Client: The target is a cyclic nucleotide-binding domain-containing protein from Steinernema. Where does my 66-residue minibinder sit on it?

Target: MDHLVARVRRVGKLKNLSDALLLRILDNSDFVPDRVANGVVLFEQGDPTTFWYLLLSGEVELYAPAPNHRVDYRLQVIGAGSLFGELHVPRHTCSARVSRPAEFVRISQQHFISVYNKHADHLQPFITVMEDLTSEIASATRAKQ

Starting binder: MSIRKLSPEQLQSALITQFDSLYFFQMLYAINKEEGGDDGESEELLEIIKEMIEQVKELIKLLKEQ

Consultant: Its two helices lie across a site formed by target helices, strands and loops. All structures and binding effects here are computed rather than measured, and could be mistaken.

Client: Substitutions refer to the binder, and their contact partners to the target. The first step is p.Tyr23Ile, p.Ala30Val and p.Asn32His. Tyr23 touches His88, Phe112, Tyr116 and Met130; Ala30 touches His119, His122 and Leu123; Asn32 touches Leu21. Does this weaken or strengthen predicted binding?

Consultant: Neither; it's steady, so the start remains the current lead. Ile23 meets only Leu87, Val30 adds Val115 and Tyr116, and His32 grazes Leu21. Gains may offset losses.

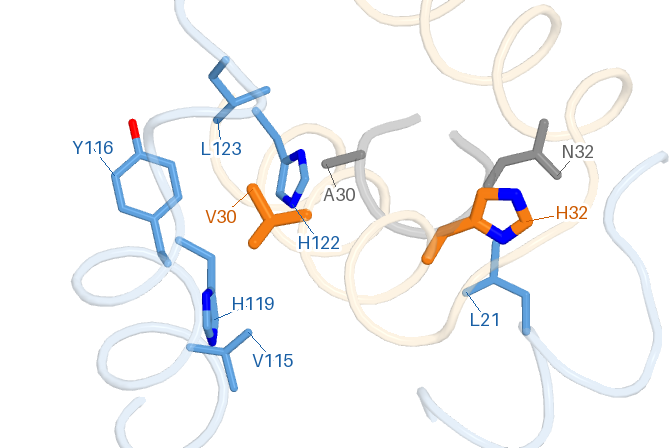
Binder p.Ala30Val and p.Asn32His, old side chains gray and new orange, with target residues including Leu21, Val115 and Tyr116 in blue. Dashes in these pictures mark polar contacts in a single prediction; the text goes by what most predictions agree on, which may be fewer bonds.

Client: Can you tell me whether p.Ala30Met, p.Lys33Val and p.Glu51Lys damage the interface? Ala30 and Lys33 share His122, and Glu51 forms a salt bridge with Lys13.

Consultant: No, predicted binding likely holds. Met30 trades His122 for Val115, while Val33 and Lys51 lack stable partners, suggesting the bridge is dispensable.

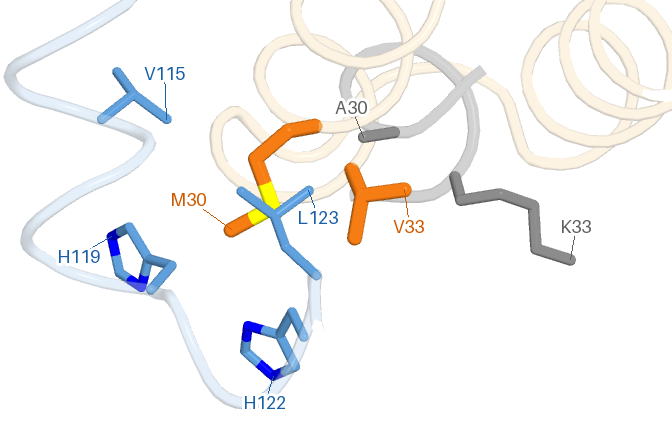
Binder p.Ala30Met and p.Lys33Val beside target Val115, His119, His122 and Leu123.

Client: Gln10 contacts Tyr73, Arg74 and Leu75, Ser13 hydrogen-bonds to Gln76, and Phe24 lies against Leu14, Ile25, Trp52 and Leu83. Is weaker binding predicted with p.Gln10Lys, p.Ser13Pro and p.Phe24Tyr?

Consultant: No, comparable binding is expected. Tyr24 keeps those partners except Leu14. Hydrogen bonds to the target's Tyr73–Gln76 strand disappear, so they may contribute little.

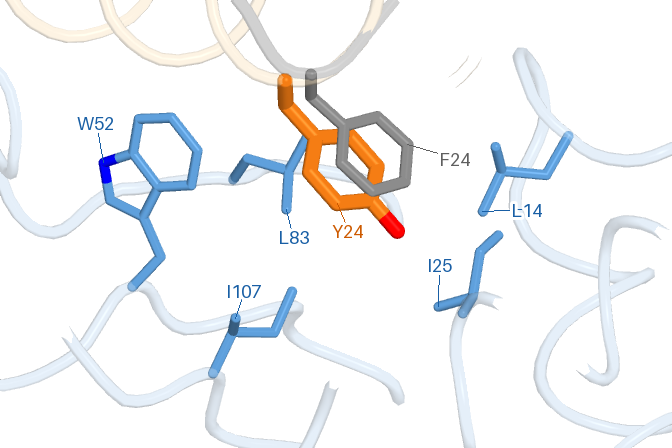
Binder p.Phe24Tyr among target Leu14, Ile25, Trp52 and Leu83.

Client: Leu22 touches Met130, while Ala30 and Glu34 meet His119 and His122. If p.Leu22Ile, p.Ala30Gly and p.Glu34Tyr were the only differences, would predicted binding remain the same?

Consultant: Yes, about the same is predicted. Ile22 keeps Met130, and Tyr34 rests against His119 and Leu123, perhaps covering for the contacts Gly30 gives up.

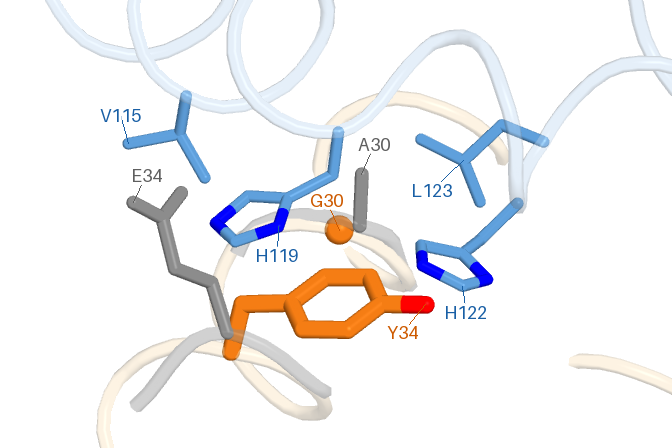
Binder p.Glu34Tyr and p.Ala30Gly near target His119, His122 and Leu123, with the old binder overlaid on the new pose.

Client: Leu15 touches Ile137, Tyr23 lies against Phe112, Tyr116 and Met130, and Tyr29 meets Phe126. Do p.Leu15Ser, p.Tyr23Asp and p.Tyr29Phe weaken or strengthen modelled binding?

Consultant: They greatly weaken predicted binding. Ser15 keeps Ile137, Phe29 shifts to His122 and Leu123, and Asp23 hydrogen-bonds to His88 but loses those hydrophobic partners. Since isoleucine is tolerated there, burying a charge is a plausible cause, though it isn't isolated.

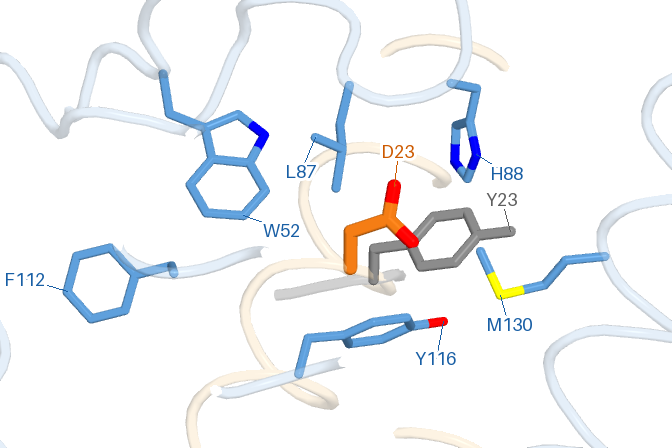
Binder p.Tyr23Asp among target His88, Phe112, Tyr116 and Met130.

Client: Ser7 hydrogen-bonds to Tyr73, Phe24 occupies the Trp52 pocket, and Ile53 touches Val129. Is poorer binding expected from p.Ser7Gln, p.Phe24Ala and p.Ile53Tyr?

Consultant: No, similar binding is expected. Gln7 and Ala24 make only glancing contact, but Tyr53 adds Leu133 and binder Lys57 pairs with target Glu136, possibly compensating.

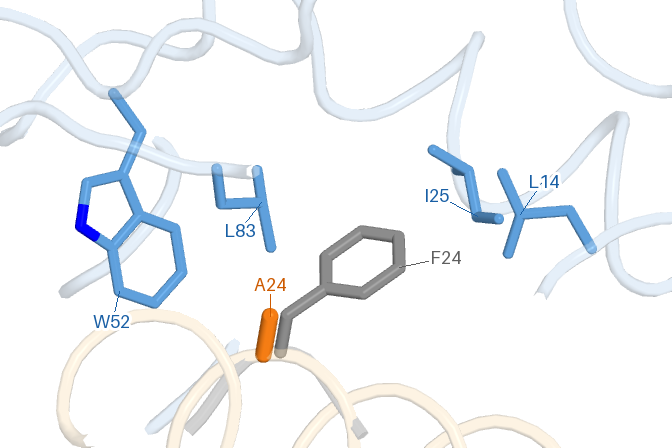
Binder p.Phe24Ala facing target Leu14, Ile25, Trp52 and Leu83.

Client: Phe24 sits in that pocket, Glu51 pairs with Lys13, and Leu63 touches Ala140 and Lys144. Are p.Phe24Leu, p.Glu51Ala and p.Leu63Met expected to leave it binding less well?

Consultant: No, comparable binding is predicted. Leu24 retains Trp52 and Leu83, Met63 retains Ala140, and the salt bridge goes. An aromatic ring seems optional at binder position 24.

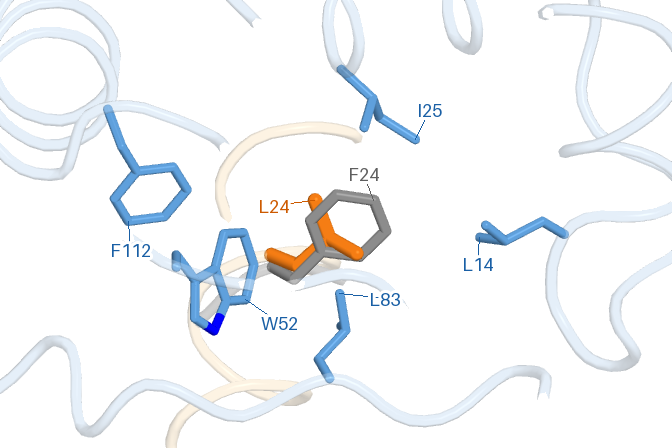
Binder p.Phe24Leu near target Ile25, Trp52, Leu83 and Phe112.

Client: Leu22 meets Met130, Phe24 occupies the same pocket, and Glu44 touches Asn16. With only p.Leu22Tyr, p.Phe24Val and p.Glu44Tyr, would modelled binding stay the same?

Consultant: No, it is predicted to decrease. Tyr22 hydrogen-bonds to Phe126's backbone and Tyr44 to Asn16, while Val24 keeps Trp52 and Leu83. The contacts don't clearly explain it; tyrosine's bulk at 22 or valine's poor fit in helices might contribute.

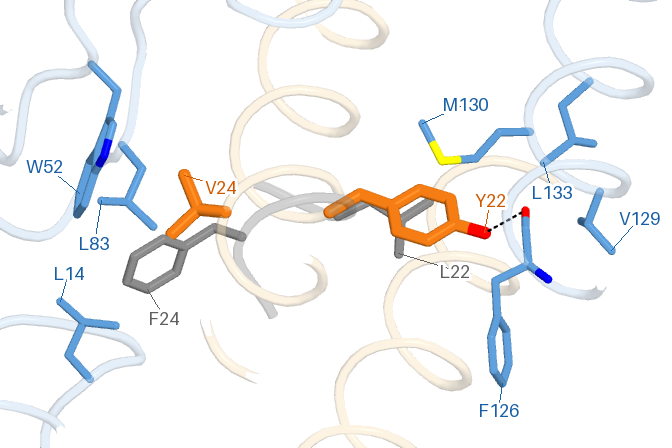
Binder p.Phe24Val and p.Leu22Tyr with target Trp52, Leu83, Phe126 and Met130.

Client: Gln26 touches Phe126 and Met130. Does p.Gln26Asn weaken or strengthen computed binding?

Consultant: Neither; the prediction is steady. The shorter Asn26 reaches only Phe126, which apparently suffices.

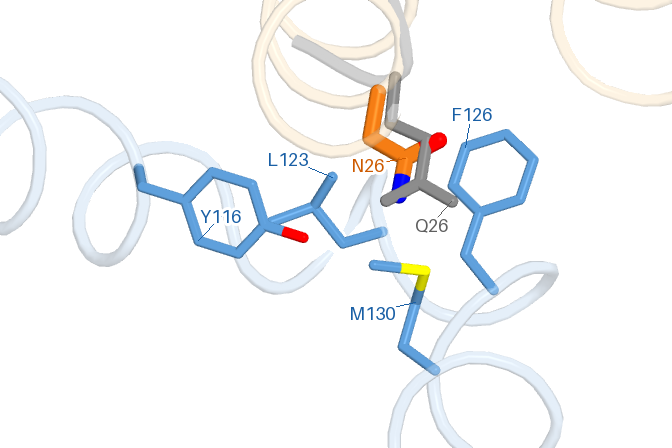
Binder p.Gln26Asn beside target Phe126 and Met130.

Client: Met27 rests against Phe112 and Val115. Can you tell me whether p.Met27Leu damages the interface?

Consultant: No, it likely benefits predicted binding, and this becomes the current lead. Leu27 keeps both partners and adds Tyr116. Its branched, less flexible side chain probably fits this hydrophobic hollow more snugly.

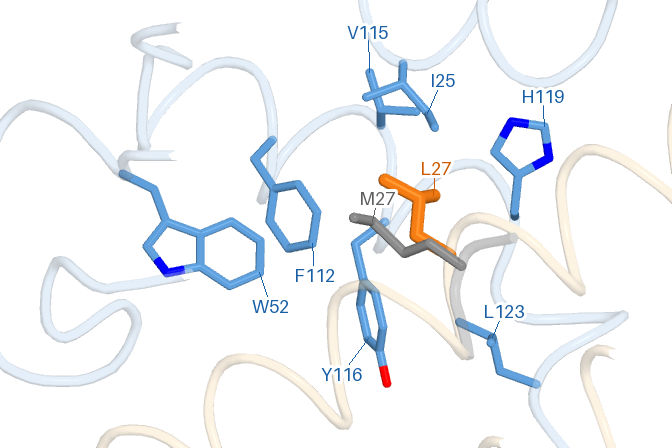
Binder p.Met27Leu among target Phe112, Val115 and Tyr116.

Client: Now Asp20 touches Trp52 and hydrogen-bonds to the Glu86 and Leu87 backbone, Ser21 grazes Leu83, and Gln26 contacts Tyr116, Phe126 and Met130. Is weaker binding predicted with p.Asp20Ile, p.Ser21Asn and p.Gln26Asn?

Consultant: No; better binding is expected, and all three join the current lead. Ile20 nestles against Trp52, Leu83, Gly85 and Glu86, Asn21 hydrogen-bonds to Leu83's backbone, and Asn26 keeps Phe126. Replacing an acid beside Glu86 with a hydrophobic group plausibly helps, though this step doesn't isolate it.

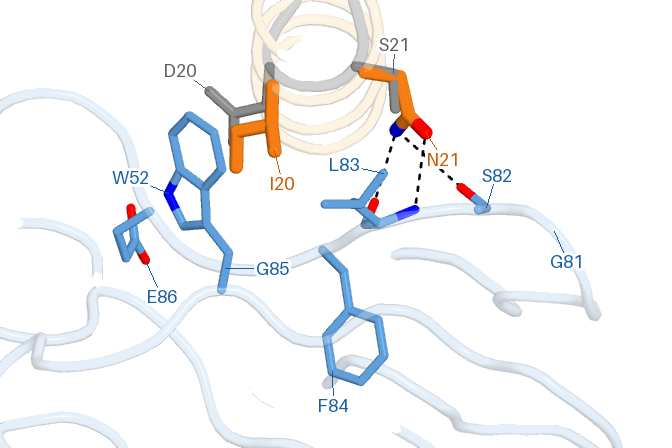
Binder p.Asp20Ile and p.Ser21Asn by target Trp52, Leu83, Gly85 and Glu86.

Client: Ser7 hydrogen-bonds to Tyr73 and Glu34 to His119, while Leu15 touches Ile137. If only p.Ser7Gln, p.Leu15Phe and p.Glu34Asp differed, would predicted binding remain the same?

Consultant: Yes, roughly, as modelled. Phe15 keeps Ile137, and Asp34 bonds to both His119 and His122, perhaps balancing the bond Gln7 loses.

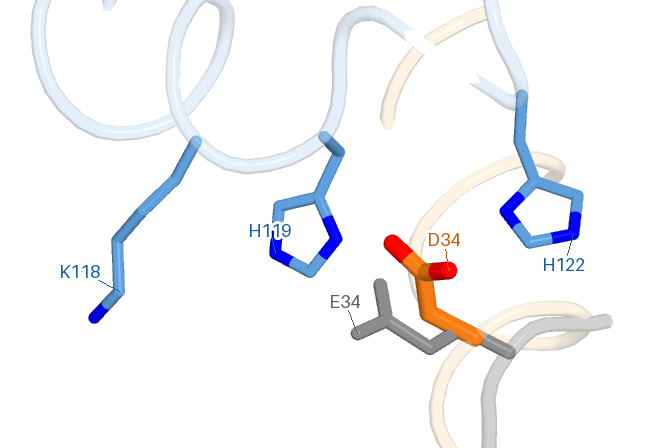
Binder p.Glu34Asp near target Lys118, His119 and His122.

Client: Leu28 lies against target Leu21 and Ile25. Does p.Leu28Ala weaken or strengthen predicted binding?

Consultant: Neither; computed binding is steady. Ala28 retains only Leu21, so a large side chain seems unnecessary here.

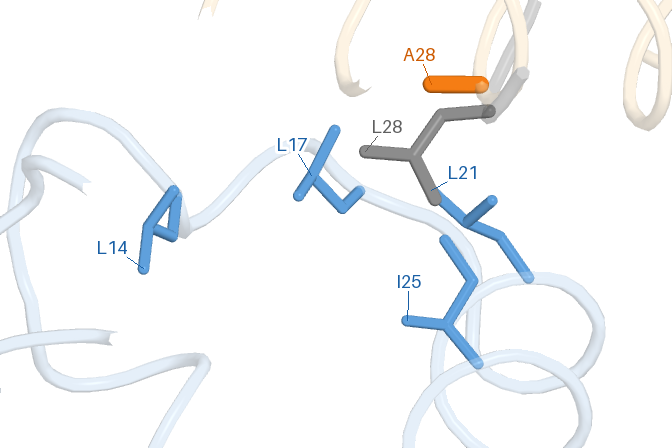
Binder p.Leu28Ala facing target Leu17, Leu21 and Ile25.

Client: Asn21 hydrogen-bonds to Leu83's backbone. Could you say whether p.Asn21Ala harms the interface?

Consultant: No, predicted binding likely holds, although Ala21 loses the bond and only brushes Leu83. With p.Gln26Asn also neutral alone, that points indirectly to Ile20 for the earlier gain.

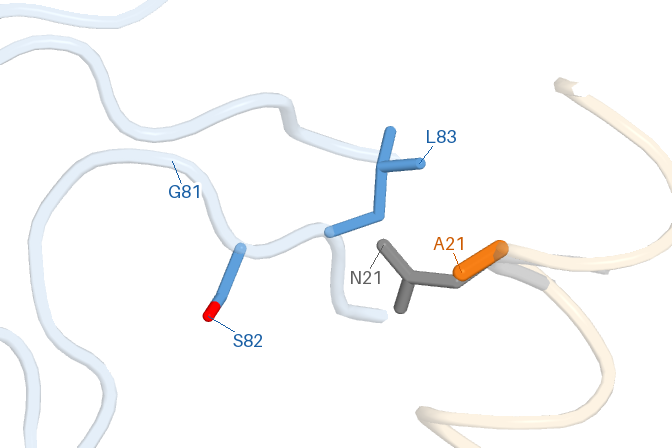
Binder p.Asn21Ala beside target Gly81, Ser82 and Leu83.

Client: Phe19 touches Leu87, Met130, Leu133 and Ile137; Glu41 contacts Leu17 and Ser18; Gln66 contacts Lys144. Is poorer binding expected with p.Phe19Met, p.Glu41Ile and p.Gln66Val?

Consultant: No; better binding is predicted, and all three enter the current lead. Met19 keeps Leu133 and Ile137, Ile41 keeps its partners but loses a hydrogen bond, and Val66 scarcely reaches Lys144. These sparser contacts don't explain the gain, though isoleucine may suit Leu17 better than an acid does.

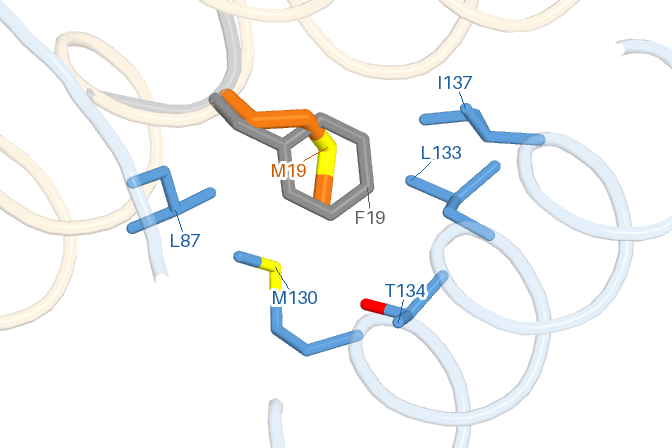
Binder p.Phe19Met among target Leu87, Met130, Leu133 and Ile137.

Client: Leu22 touches Met130; Phe24 now meets Ile25, Leu83 and Ile107; Leu27 meets Phe112, Val115, Tyr116 and His119. With just p.Leu22Val, p.Phe24His and p.Leu27Ile, would modelled binding be unchanged?

Consultant: No, it is predicted to fall sharply. Val22 keeps Met130, His24 sits against Trp52 and Leu83, and Ile27 loses His119. Histidine may be too polar for that pocket, and two more beta-branched residues may strain the helix, but the causes can't be separated.

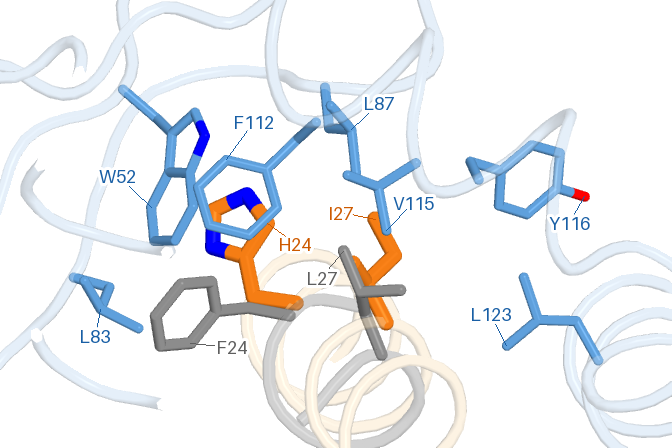
Binder p.Leu27Ile and p.Phe24His with target Trp52, Leu83, Phe112 and Tyr116.

Client: Glu9 grazes Leu75, Gln18 has no lasting partner, and Glu44 hydrogen-bonds to Asn16. Do p.Glu9Ala, p.Gln18Lys and p.Glu44Tyr weaken or strengthen computed binding?

Consultant: Neither, by prediction. Ala9 and Lys18 stay peripheral. Tyr44 bonds to Lys13's backbone and touches Leu17, apparently an even trade.

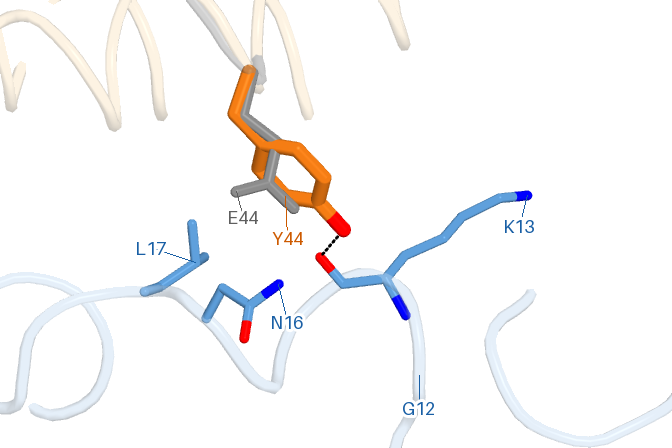
Binder p.Glu44Tyr near target Lys13, Asn16 and Leu17.

Client: Gln12 brushes Thr141, Phe25 touches Lys13 and Leu14, and Glu44 bonds to Asn16. Can you tell whether p.Gln12Ile, p.Phe25Tyr and p.Glu44Tyr damage the interface?

Consultant: No, modelled binding likely holds. Ile12 settles against Thr141, Tyr25 keeps both partners, and Tyr44 again bonds to Lys13's backbone. These contacts may be too exposed to matter much.

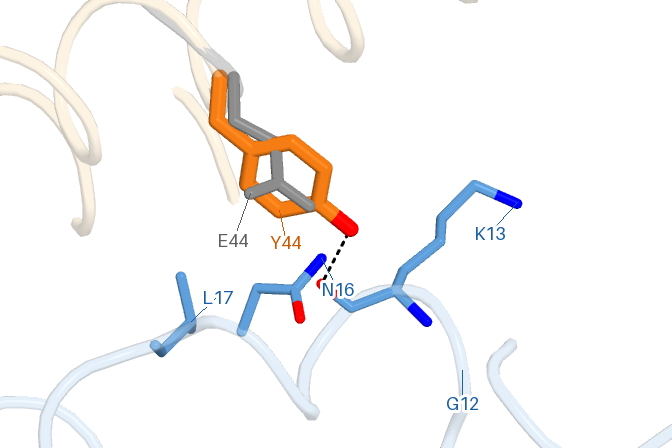
Binder p.Glu44Tyr alongside target Gly12, Lys13, Asn16 and Leu17.

Client: Gln12 only skims Thr141. Is weaker binding predicted from p.Gln12Ile alone?

Consultant: No, comparable binding is expected. Ile12 contacts Thr141 more fully and binder Lys64 pairs with target Glu136, seemingly to little effect.

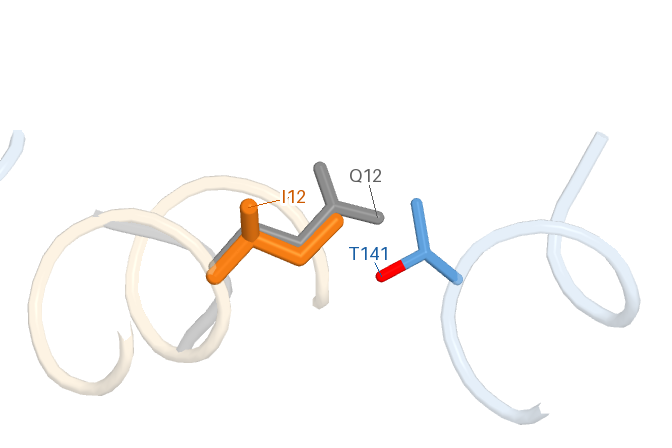
Binder p.Gln12Ile beside target Thr141.

Client: Which design is best overall?

Consultant: The one carrying p.Phe19Met, p.Asp20Ile, p.Ser21Asn, p.Gln26Asn, p.Met27Leu, p.Glu41Ile and p.Gln66Val. It is predicted to bind far better than the start, with a confidently modelled interface.

Final binder: MSIRKLSPEQLQSALITQMINLYFFNLLYAINKEEGGDDGISEELLEIIKEMIEQVKELIKLLKEV

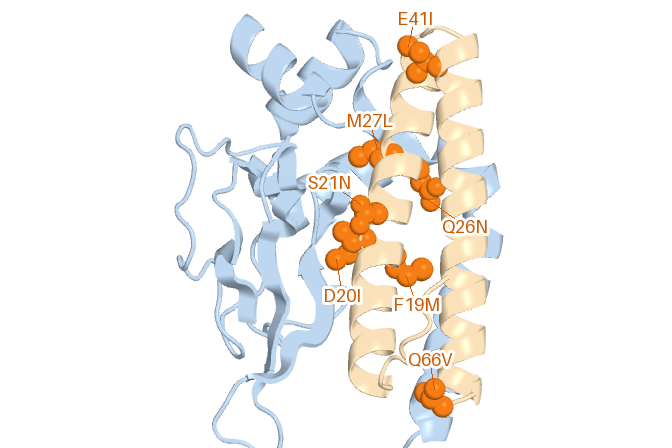
The final complex, with the target pale blue, the binder pale orange and side chains differing from the start as orange spheres.

Client: What does this target want from a binder?

Consultant: The predictions favor a hydrophobic face along the binder's first helix. The clearest preference is leucine at 27, against target Phe112, Val115 and Tyr116. Grouped substitutions support isoleucine at 20 by target Trp52 and Leu83, and tyrosine or isoleucine at 23. Methionine at 19, against target Leu133 and Ile137, is favored together with isoleucine at 41 and valine at 66.

Binder positions 21, 28, 30 and 34 appear tolerant, and peripheral hydrogen bonds and salt bridges seem to add little. Position 24 accepts phenylalanine, tyrosine, leucine or alanine in the combinations seen. The predictions disfavor the combinations containing aspartate at 23, valine at 24 with tyrosine at 22, and histidine at 24 with valine at 22 and isoleucine at 27.